# Shaping a minibinder against a plant trafficking protein particle complex subunit

The surface that the binder covered was built around one helix of the target, a trafficking protein particle complex subunit from flowering plants (Mesangiospermae). Along this helix, aromatic and aliphatic side chains were interspersed with polar and acidic ones, and a loop and nearby strands formed the edges of the site. Every structure and binding effect described here was predicted by a model, and none was measured in an experiment.

Target sequence: MASTACFIIVSRNDIPIYEAEVGSAVKEEAAHQHQFILHAALDIVQDLAWTTSAMFLKAVDRFNDLVVSVYVTAGHTRLMLLHDSRNEDGIKSFFQEVHELYIKILLNPLYLPGSRITSSHFDTKVRALARKYL

Starting sequence of the 91-residue minibinder: SSDDFDDDDDDDDDDDDDNPLYDFLKTLFNMFAKKNGSDPWFSLKPTPEELEDLEKKFDDALKKHPGLSPSQREFVKEIFRRIIRRLRRRL

In silico complex, binder last:
């Protein structure tokens, strides 16, 4: 299991709609650094989107021993993970299954796309998927 | 780091947070989260005037944090520049 895993979902307008620290060794003082690194990586994600049709971008940015991995949906929502995991297949499976959870949120007619995800059920499932795959 | 410790004193009950980089990033986070301290600062939709104010506050805060190394200063400047560029695209 990765020591560091900070997961965010960012709308097409660059607004964060979900955040979770899901690593095994969470340090509260590092959380602000994680958010800055993840949001700064959005420039690189935008540049890469012009050069590839791939949804999964396994290493868009690095900071010391941490890697930023991104999964871009058809609607330009970015699922982003800052991590030290060595299991690329696990990271990809994590993104794919979180994407399926996110699609279920979108199918709820009471959910306004681009708004924050406040479902405790979603949060619990994301954290369980992180334990399973990261 | 200038935060090396070679003396014990009586204010050590939670003073192991003398990492200047994390302290500065915490200060910066609070600048963006002024309306709601628990929300991520990237949730803001600033006006152009608010962006100019944030840039000024960043410059002032960076001057007030003497413990940052030159490489740490360049790191936070680059991060800030990229974030402001993204926020401007929301306008």
């Amino acid at each position: 299991m990765a020591s560091t895993a900070c997961f965010i979902i960012v709308s097409r307008n660059d607004i964060p709609i979900y955040e979770a620290e899901v690593g095994s060794a969470v340090k509260e003082e590092a959380a602000h650094q994680h958010q800055f690194i993840l949001h700064a990586a959005l420039d690189i994600v935008q540049d890469l989107a012009w050069t590839t049709s791939a949804m999964f971008l396994k290493a868009v940015d690095r900071f010391n021993d941490l890697v930023v991995s991104v999964y871009v949906t058809a609607g330009h929502t970015r699922l982003m993970l800052l991590h030290d995991s060595r299991n690329e297949d696990g990271i990809k499976s994590f993104f794919q299954e979180v994407h399926e959870l996110y699609i279920k949120i979108l199918l709820n007619p009471l959910y306004l796309p681009g708004s924050r995800i406040t479902s405790s059920h979603f949060d619990t499932k994301v954290r369980a998927l992180a334990r399973k795959y990261l | 780091s200038s935060d090396d410790f070679d003396d014990d004193d009586d204010d050590d009950d939670d003073d192991d947070d003398d990492n200047p980089l994390y302290d500065f990033l915490k200060t910066l986070f609070n600048m963006f989260a002024k309306k709601n301290g628990s929300d991520p600062w990237f949730s803001l939709k600033p006006t152009p005037e608010e962006l100019e104010d944030l840039e000024k506050k960043f410059d002032d805060a960076l001057k007030k944090h003497p413990g940052l190394s030159p490489s740490q200063r360049e790191f936070v400047k680059e991060i800030f520049r990229r974030i402001i560029r993204r926020l401007r695209r929301r306008l």

At the start, the binder's helix 2 lay against target residues E29 to F36. Its helix 4 covered target F36 to Q46 and reached toward D14, D61 and F63, while a loop carrying binder W41 and F42 sat near target P16, F36 and H39. Each round tested substitutions in the parent sequence, meaning the best design up to that point, and was judged against it.

## Round 1: Positions 21 and 90

Changing L to Q at position 21 and R to S at position 90 was predicted to destabilize the complex. In the parent sequence, binder L21 only grazed target Q33, while R90 lay against target D14 and hydrogen-bonded to its backbone. Serine is probably too short to do the same, but the variant could not be placed reliably on the target, and either substitution might have been responsible. Neither was kept.

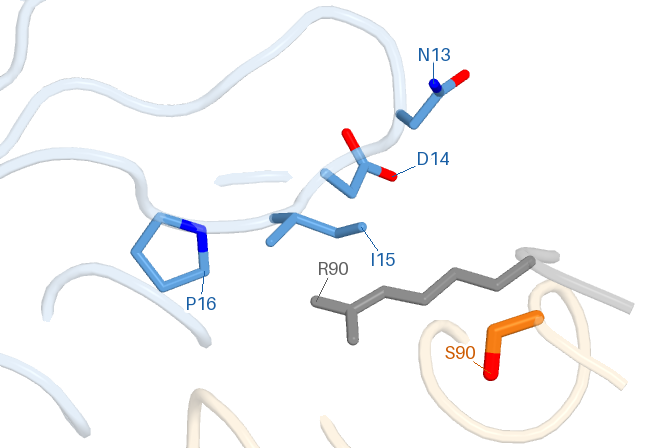
R to S at position 90 near target N13, D14, I15 and P16, with the old side chain in gray, the new one in orange and target residues in blue. Each close-up shows one of several predicted models, with close polar atoms joined by dashes; the text goes by what most predictions agree on, which may be fewer bonds.

## Round 2: Position 82

With R to L at position 82, the design was a poorer predicted binder. The arginine had done two jobs, resting against target A40 and I44 and forming a salt bridge with target D61. Leucine offers a nonpolar surface but has neither the reach nor the charge for that bridge, which may explain the loss. The model found no dependable binding arrangement, and R82 stayed.

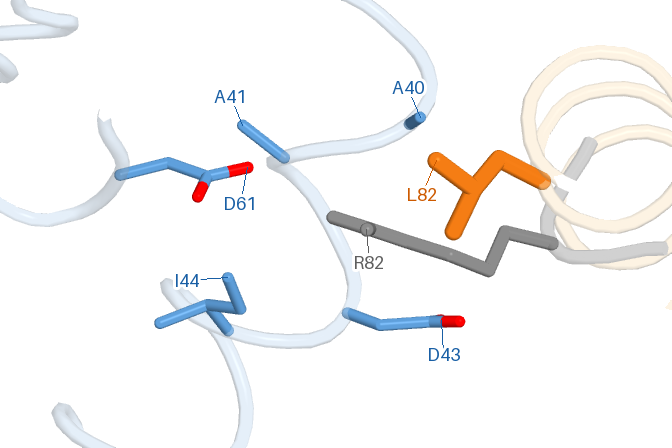
R to L at position 82, laid onto the parent's pose beside target A40, A41, D43, I44 and D61.

## Round 3: Position 25

Predicted affinity rose sharply after the substitution of L to F at position 25. In helix 2, the leucine had touched target Q33 and F36. Phenylalanine kept those contacts and also reached target H32. These residues lie on the same face of the target helix, and a broad, flat ring probably covered the space between the histidine and phenylalanine rings more fully. This variant became the parent sequence.

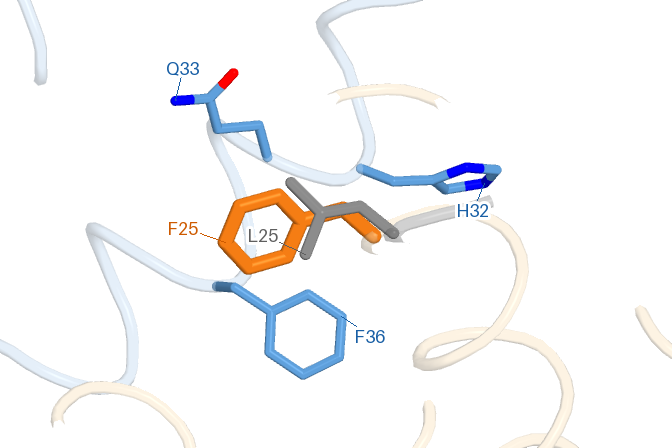
L to F at position 25, with target H32, Q33 and F36.

## Round 4: Positions 42 and 43

The design carrying F to P at position 42 and S to A at position 43 was predicted to bind more tightly. In this binder loop, proline rested against target P16 and H39 just as phenylalanine had. Alanine made lighter contact with target I15 than serine, and binder W41 lost its contact with target Q35. The contacts therefore did not explain the gain. Proline restricts the backbone and may have steadied the loop, although its effect was not separated from that of alanine. Both substitutions were carried forward.

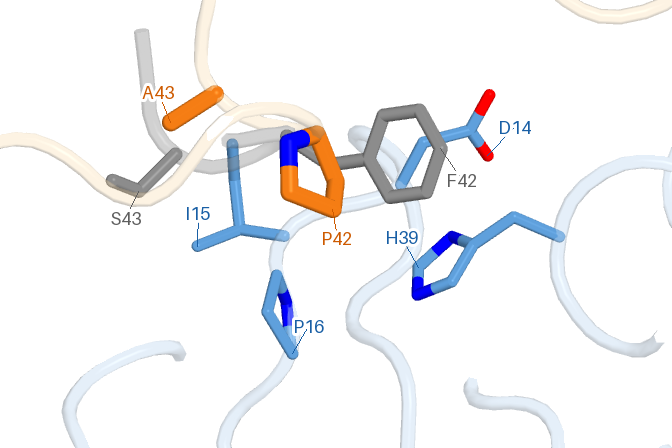
F to P at position 42 and S to A at position 43, near target D14, I15, P16 and H39.

## Round 5: Positions 12 and 28

Together, D to E at position 12 and L to S at position 28 made the design much less likely to bind, by the model. Binder D12 had no lasting contact with the target, whereas L28 lay against target F36. A small polar serine would cover that ring poorly and could also weaken helix 2, making it the likelier cause. However, it was not tested alone, and the variant's position on the target was uncertain. The pair was discarded.

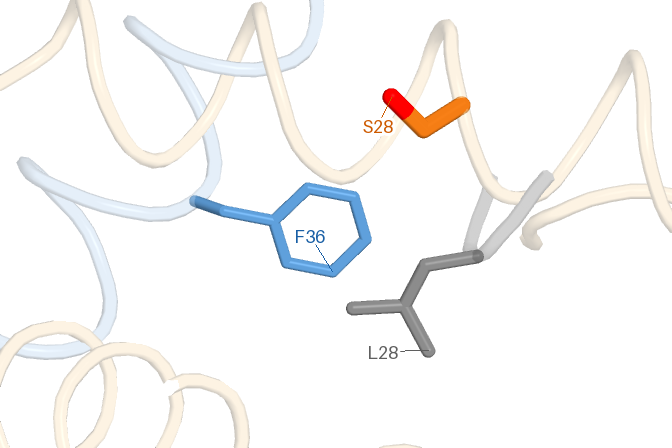
L to S at position 28, laid onto the parent's pose next to target F36.

## Round 6: Positions 2 and 3

Predicted affinity was essentially unchanged by S to Y at position 2 and D to S at position 3. These residues at the binder's N terminus made no persistent contact with the target before or after, so the new side chains apparently had little to act on. The parent sequence was retained.

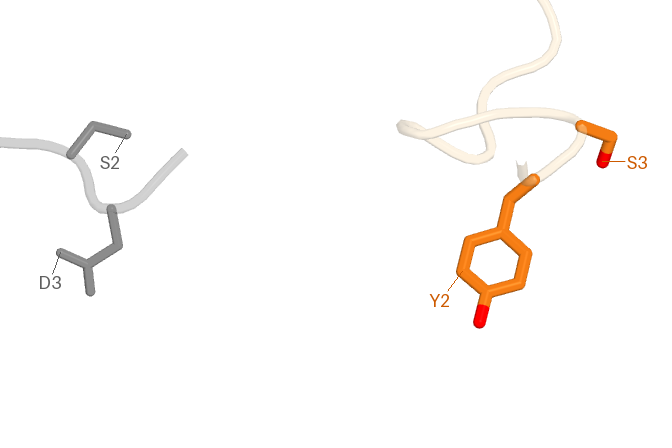
S to Y at position 2 and D to S at position 3, with the old binder laid onto the new pose and no target residue close enough to draw.

## Round 7: Positions 86 and 89

Substituting R to Y at position 86 and R to T at position 89 gave a poorer predicted binder. Binder R86 had formed salt bridges with target D14 and D43, along with hydrogen bonds to Q46 and the backbone of L42. Tyrosine still lay against these residues and hydrogen-bonded to D14, but it could not form salt bridges. Threonine preserved the hydrogen bond from position 89 to target Q46, and contact with target P16 passed from binder P42 to W41.

Removing positive charge from this acidic patch probably cost more than was gained by ending the close approach of R86 to the like-charged target R78. Both arginines were retained.

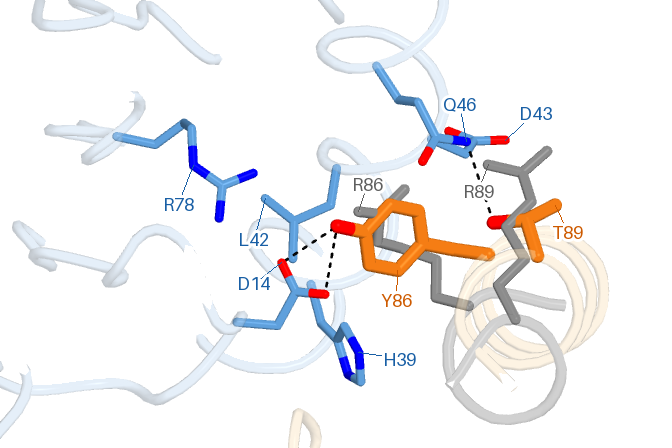
R to Y at position 86 and R to T at position 89, with target D14, H39, L42, D43, Q46 and R78.

## Round 8: Position 25

The substitution of F to I at position 25 was predicted to destabilize the complex severely. The phenylalanine ring had spanned target H32, Q33 and F36, and with isoleucine the model no longer settled on a convincing pose. Nonpolar character alone was apparently insufficient. Isoleucine is smaller and branches next to the backbone, so it probably could not cover the same surface. F25 remained.

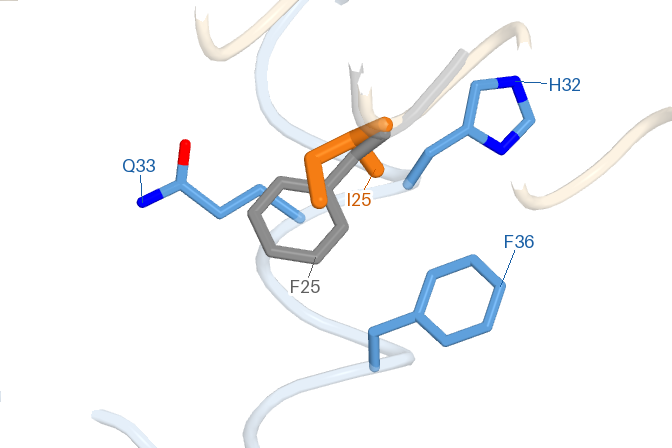
F to I at position 25, laid onto the parent's pose with target H32, Q33 and F36.

## Round 9: Positions 21 and 22

With L to Y at position 21 and Y to R at position 22, the binder was predicted to bind more weakly. Binder Y22 had covered target E29, A30 and Q33. Arginine formed a salt bridge with E29 but left A30 and Q33. The new Y21 sat more firmly on target Q33 than leucine had, though without its light touch on F63, and binder N19 gained a hydrogen bond to Q33. An exposed salt bridge competes with water and may have been a poor exchange for the ring's broad contact. Neither substitution was adopted.

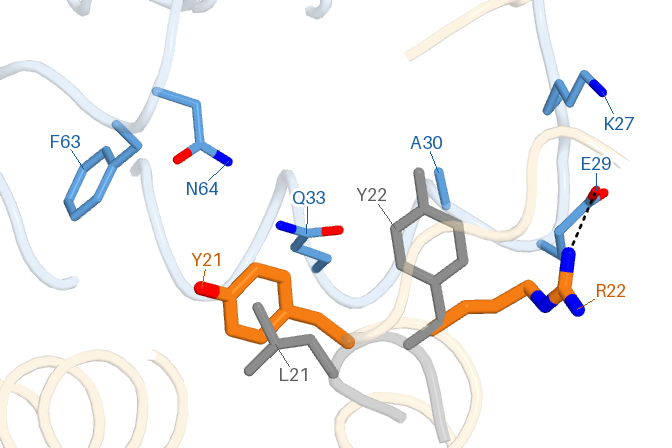
L to Y at position 21 and Y to R at position 22, among target K27, E29, A30, Q33, F63 and N64.

## Round 10: Positions 25 and 89

After F to T at position 25 and R to H at position 89, predicted affinity fell steeply. Threonine touched target H32 and Q33 but no longer reached F36, which binder F29 now contacted. In helix 4, histidine lost the hydrogen bond to target Q46, and binder R86 lost its salt bridge with target D43. Both helices thus gave up interactions, and either loss could have contributed. The parent sequence stood.

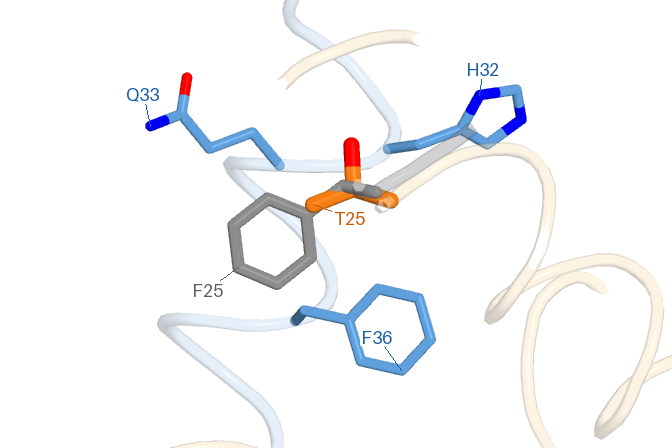
F to T at position 25, with target H32, Q33 and F36.

## Round 11: Positions 29 and 42

The combination of F to P at position 29 and P to A at position 42 was a far poorer predicted binder, with no trustworthy pose. Binder F29 had rested on target H32, and P42 on target P16 and H39. Proline lacks the backbone NH that a helix uses for hydrogen bonding, so it may have distorted helix 2 as well as removing a ring. Alanine may also have loosened the loop. The effects could not be separated, and both substitutions were dropped.

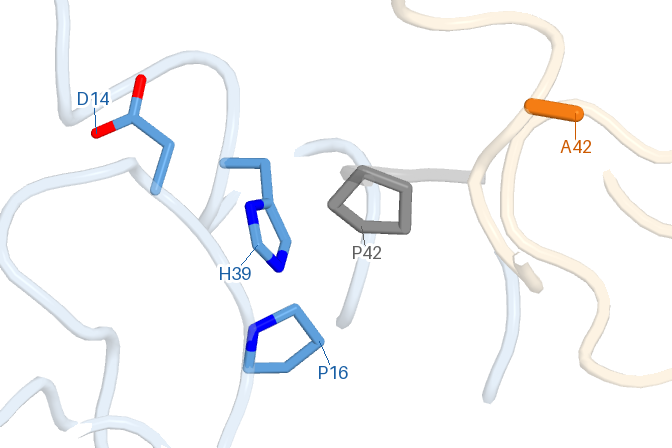
P to A at position 42, laid onto the parent's pose near target D14, P16 and H39.

## Round 12: Position 26

Changing K to R at position 26 left the predicted stability of the complex about the same. Both side chains are long and positively charged, and both lay against target H32. Arginine found no additional partner, consistent with its lack of effect, and the lysine was kept.

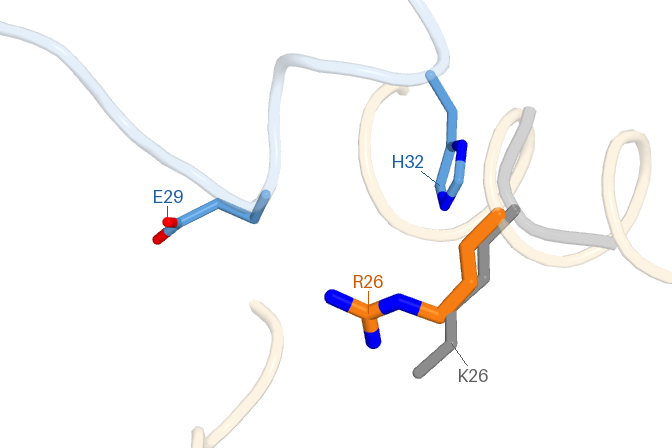
K to R at position 26, beside target E29 and H32.

## Round 13: Positions 25 and 85

By the model, F to Y at position 25 together with R to M at position 85 made binding much less likely. Tyrosine kept the contacts with target H32, Q33 and F36, but methionine gave up the salt bridge between binder R85 and target D43. Elsewhere, binder R82 left target I44, binder R86 moved away from target R78, binder F29 met target F36, and W41 replaced P42 against target P16. The lost salt bridge was a plausible cause, although the tyrosine hydroxyl might also have been poorly accommodated. The variant was set aside.

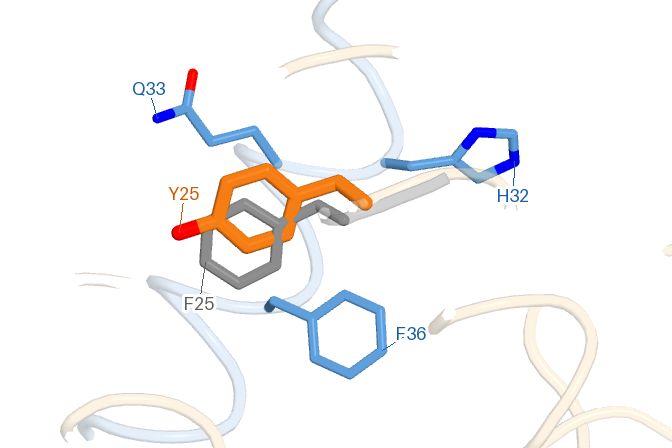
F to Y at position 25, with target H32, Q33 and F36.

## Round 14: Positions 14 and 21

A design with D to E at position 14 and L to F at position 21 was predicted to bind far more weakly. Binder position 14 made no stable target contact in either form. Phenylalanine brushed target Q33, as leucine had, but lost the faint contact with F63, while binder R85 settled against target D43. These small shifts did not explain so large a drop. The parent sequence was unchanged.

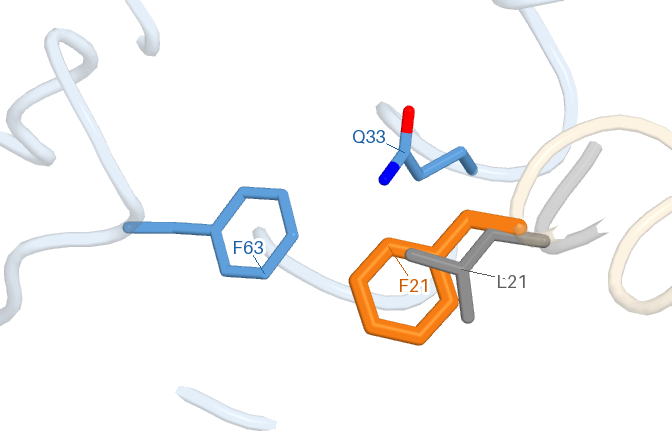
L to F at position 21, near target Q33 and F63.

## Round 15: Position 2

On its own, S to Y at position 2 made no appreciable difference to predicted affinity. As in round 6, the tyrosine found no consistent partner on the target, and it was not carried forward.

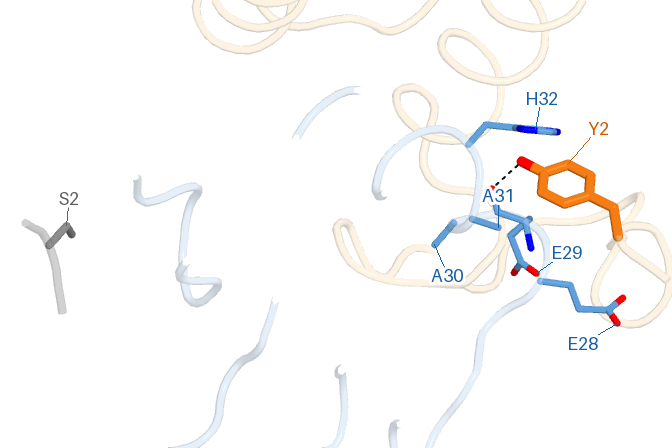
S to Y at position 2, with the old binder laid onto the new pose and target E28, E29, A30, A31 and H32 drawn.

## Round 16: Position 25

Predicted affinity dropped greatly with F to N at position 25, and the variant could not be positioned with confidence. Asparagine is short, polar and unfavorable in helices, and it probably could not replace the ring lying across target H32, Q33 and F36. Phenylalanine was retained.

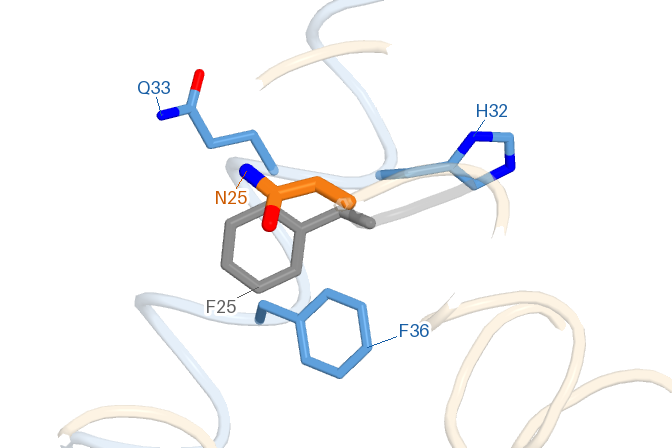
F to N at position 25, laid onto the parent's pose with target H32, Q33 and F36.

## Round 17: Position 17

The variant with D to M at position 17 was about as likely to bind as the parent sequence, by the model. Binder D17 had sat near the similarly charged target E29. Methionine removed that pairing but formed no lasting contact of its own. Repulsion from this loop was probably weak, perhaps because water screened it, and D17 stayed.

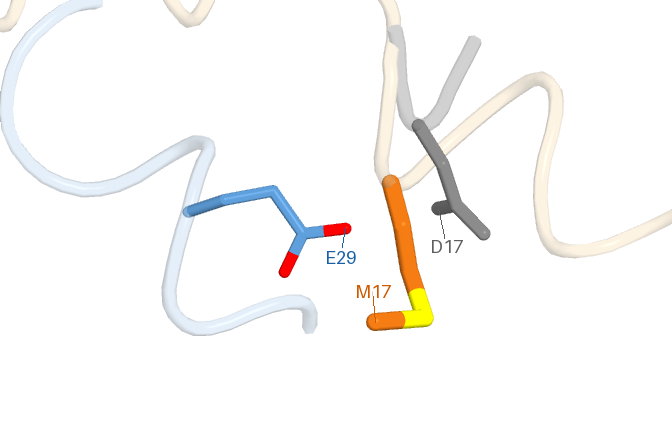
D to M at position 17, near target E29.

## What the target wants from a binder

The best design came from round 4 and carried L to F at position 25, F to P at position 42 and S to A at position 43. It was a far better predicted binder than the starting design, and the model was confident of its interface.

Final sequence: SSDDFDDDDDDDDDDDDDNPLYDFFKTLFNMFAKKNGSDPWPALKPTPEELEDLEKKFDDALKKHPGLSPSQREFVKEIFRRIIRRLRRRL

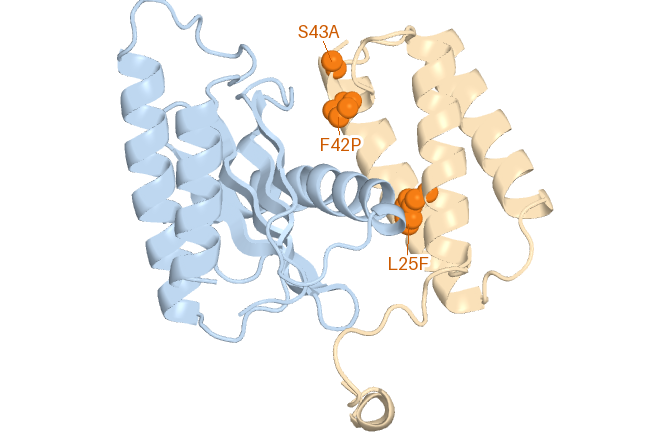
The whole final complex, with the target in pale blue, the binder in pale orange and side chains that differ from the start as orange spheres.

The predictions favored nonpolar cover along the target helix, above all phenylalanine at binder position 25 across target H32, Q33 and F36. Leucine served less well, and isoleucine and asparagine fared much worse than phenylalanine. Threonine and tyrosine also fared badly, but only alongside other substitutions. Binder Y22, L28, F29 and F32 extended this cover, while F75, I79 and I83 lay over target F36, I37, H39, A40 and F63, although these last three binder residues and F32 were never varied. In the loop beside target I15, P16 and H39, the model preferred binder P42 and A43 as a pair.

Toward the acidic end of the site, the predictions favored long, positively charged side chains: binder R82 facing target D61, R85 and R86 facing target D43, and R86 and R90 facing target D14, with R89 hydrogen-bonding to target Q46. Only R82 was tested alone, but every variant that replaced any of these arginines was a poorer predicted binder.

By the model, a designer should avoid stripping that charge, shrinking the nonpolar side chains around target F36 or placing proline within helix 2. Replacing binder L21 also warranted caution, since every paired substitution involving it lowered predicted affinity. The substitutions tried at binder positions 2, 3, 17 and 26 were tolerated but offered no predicted gain.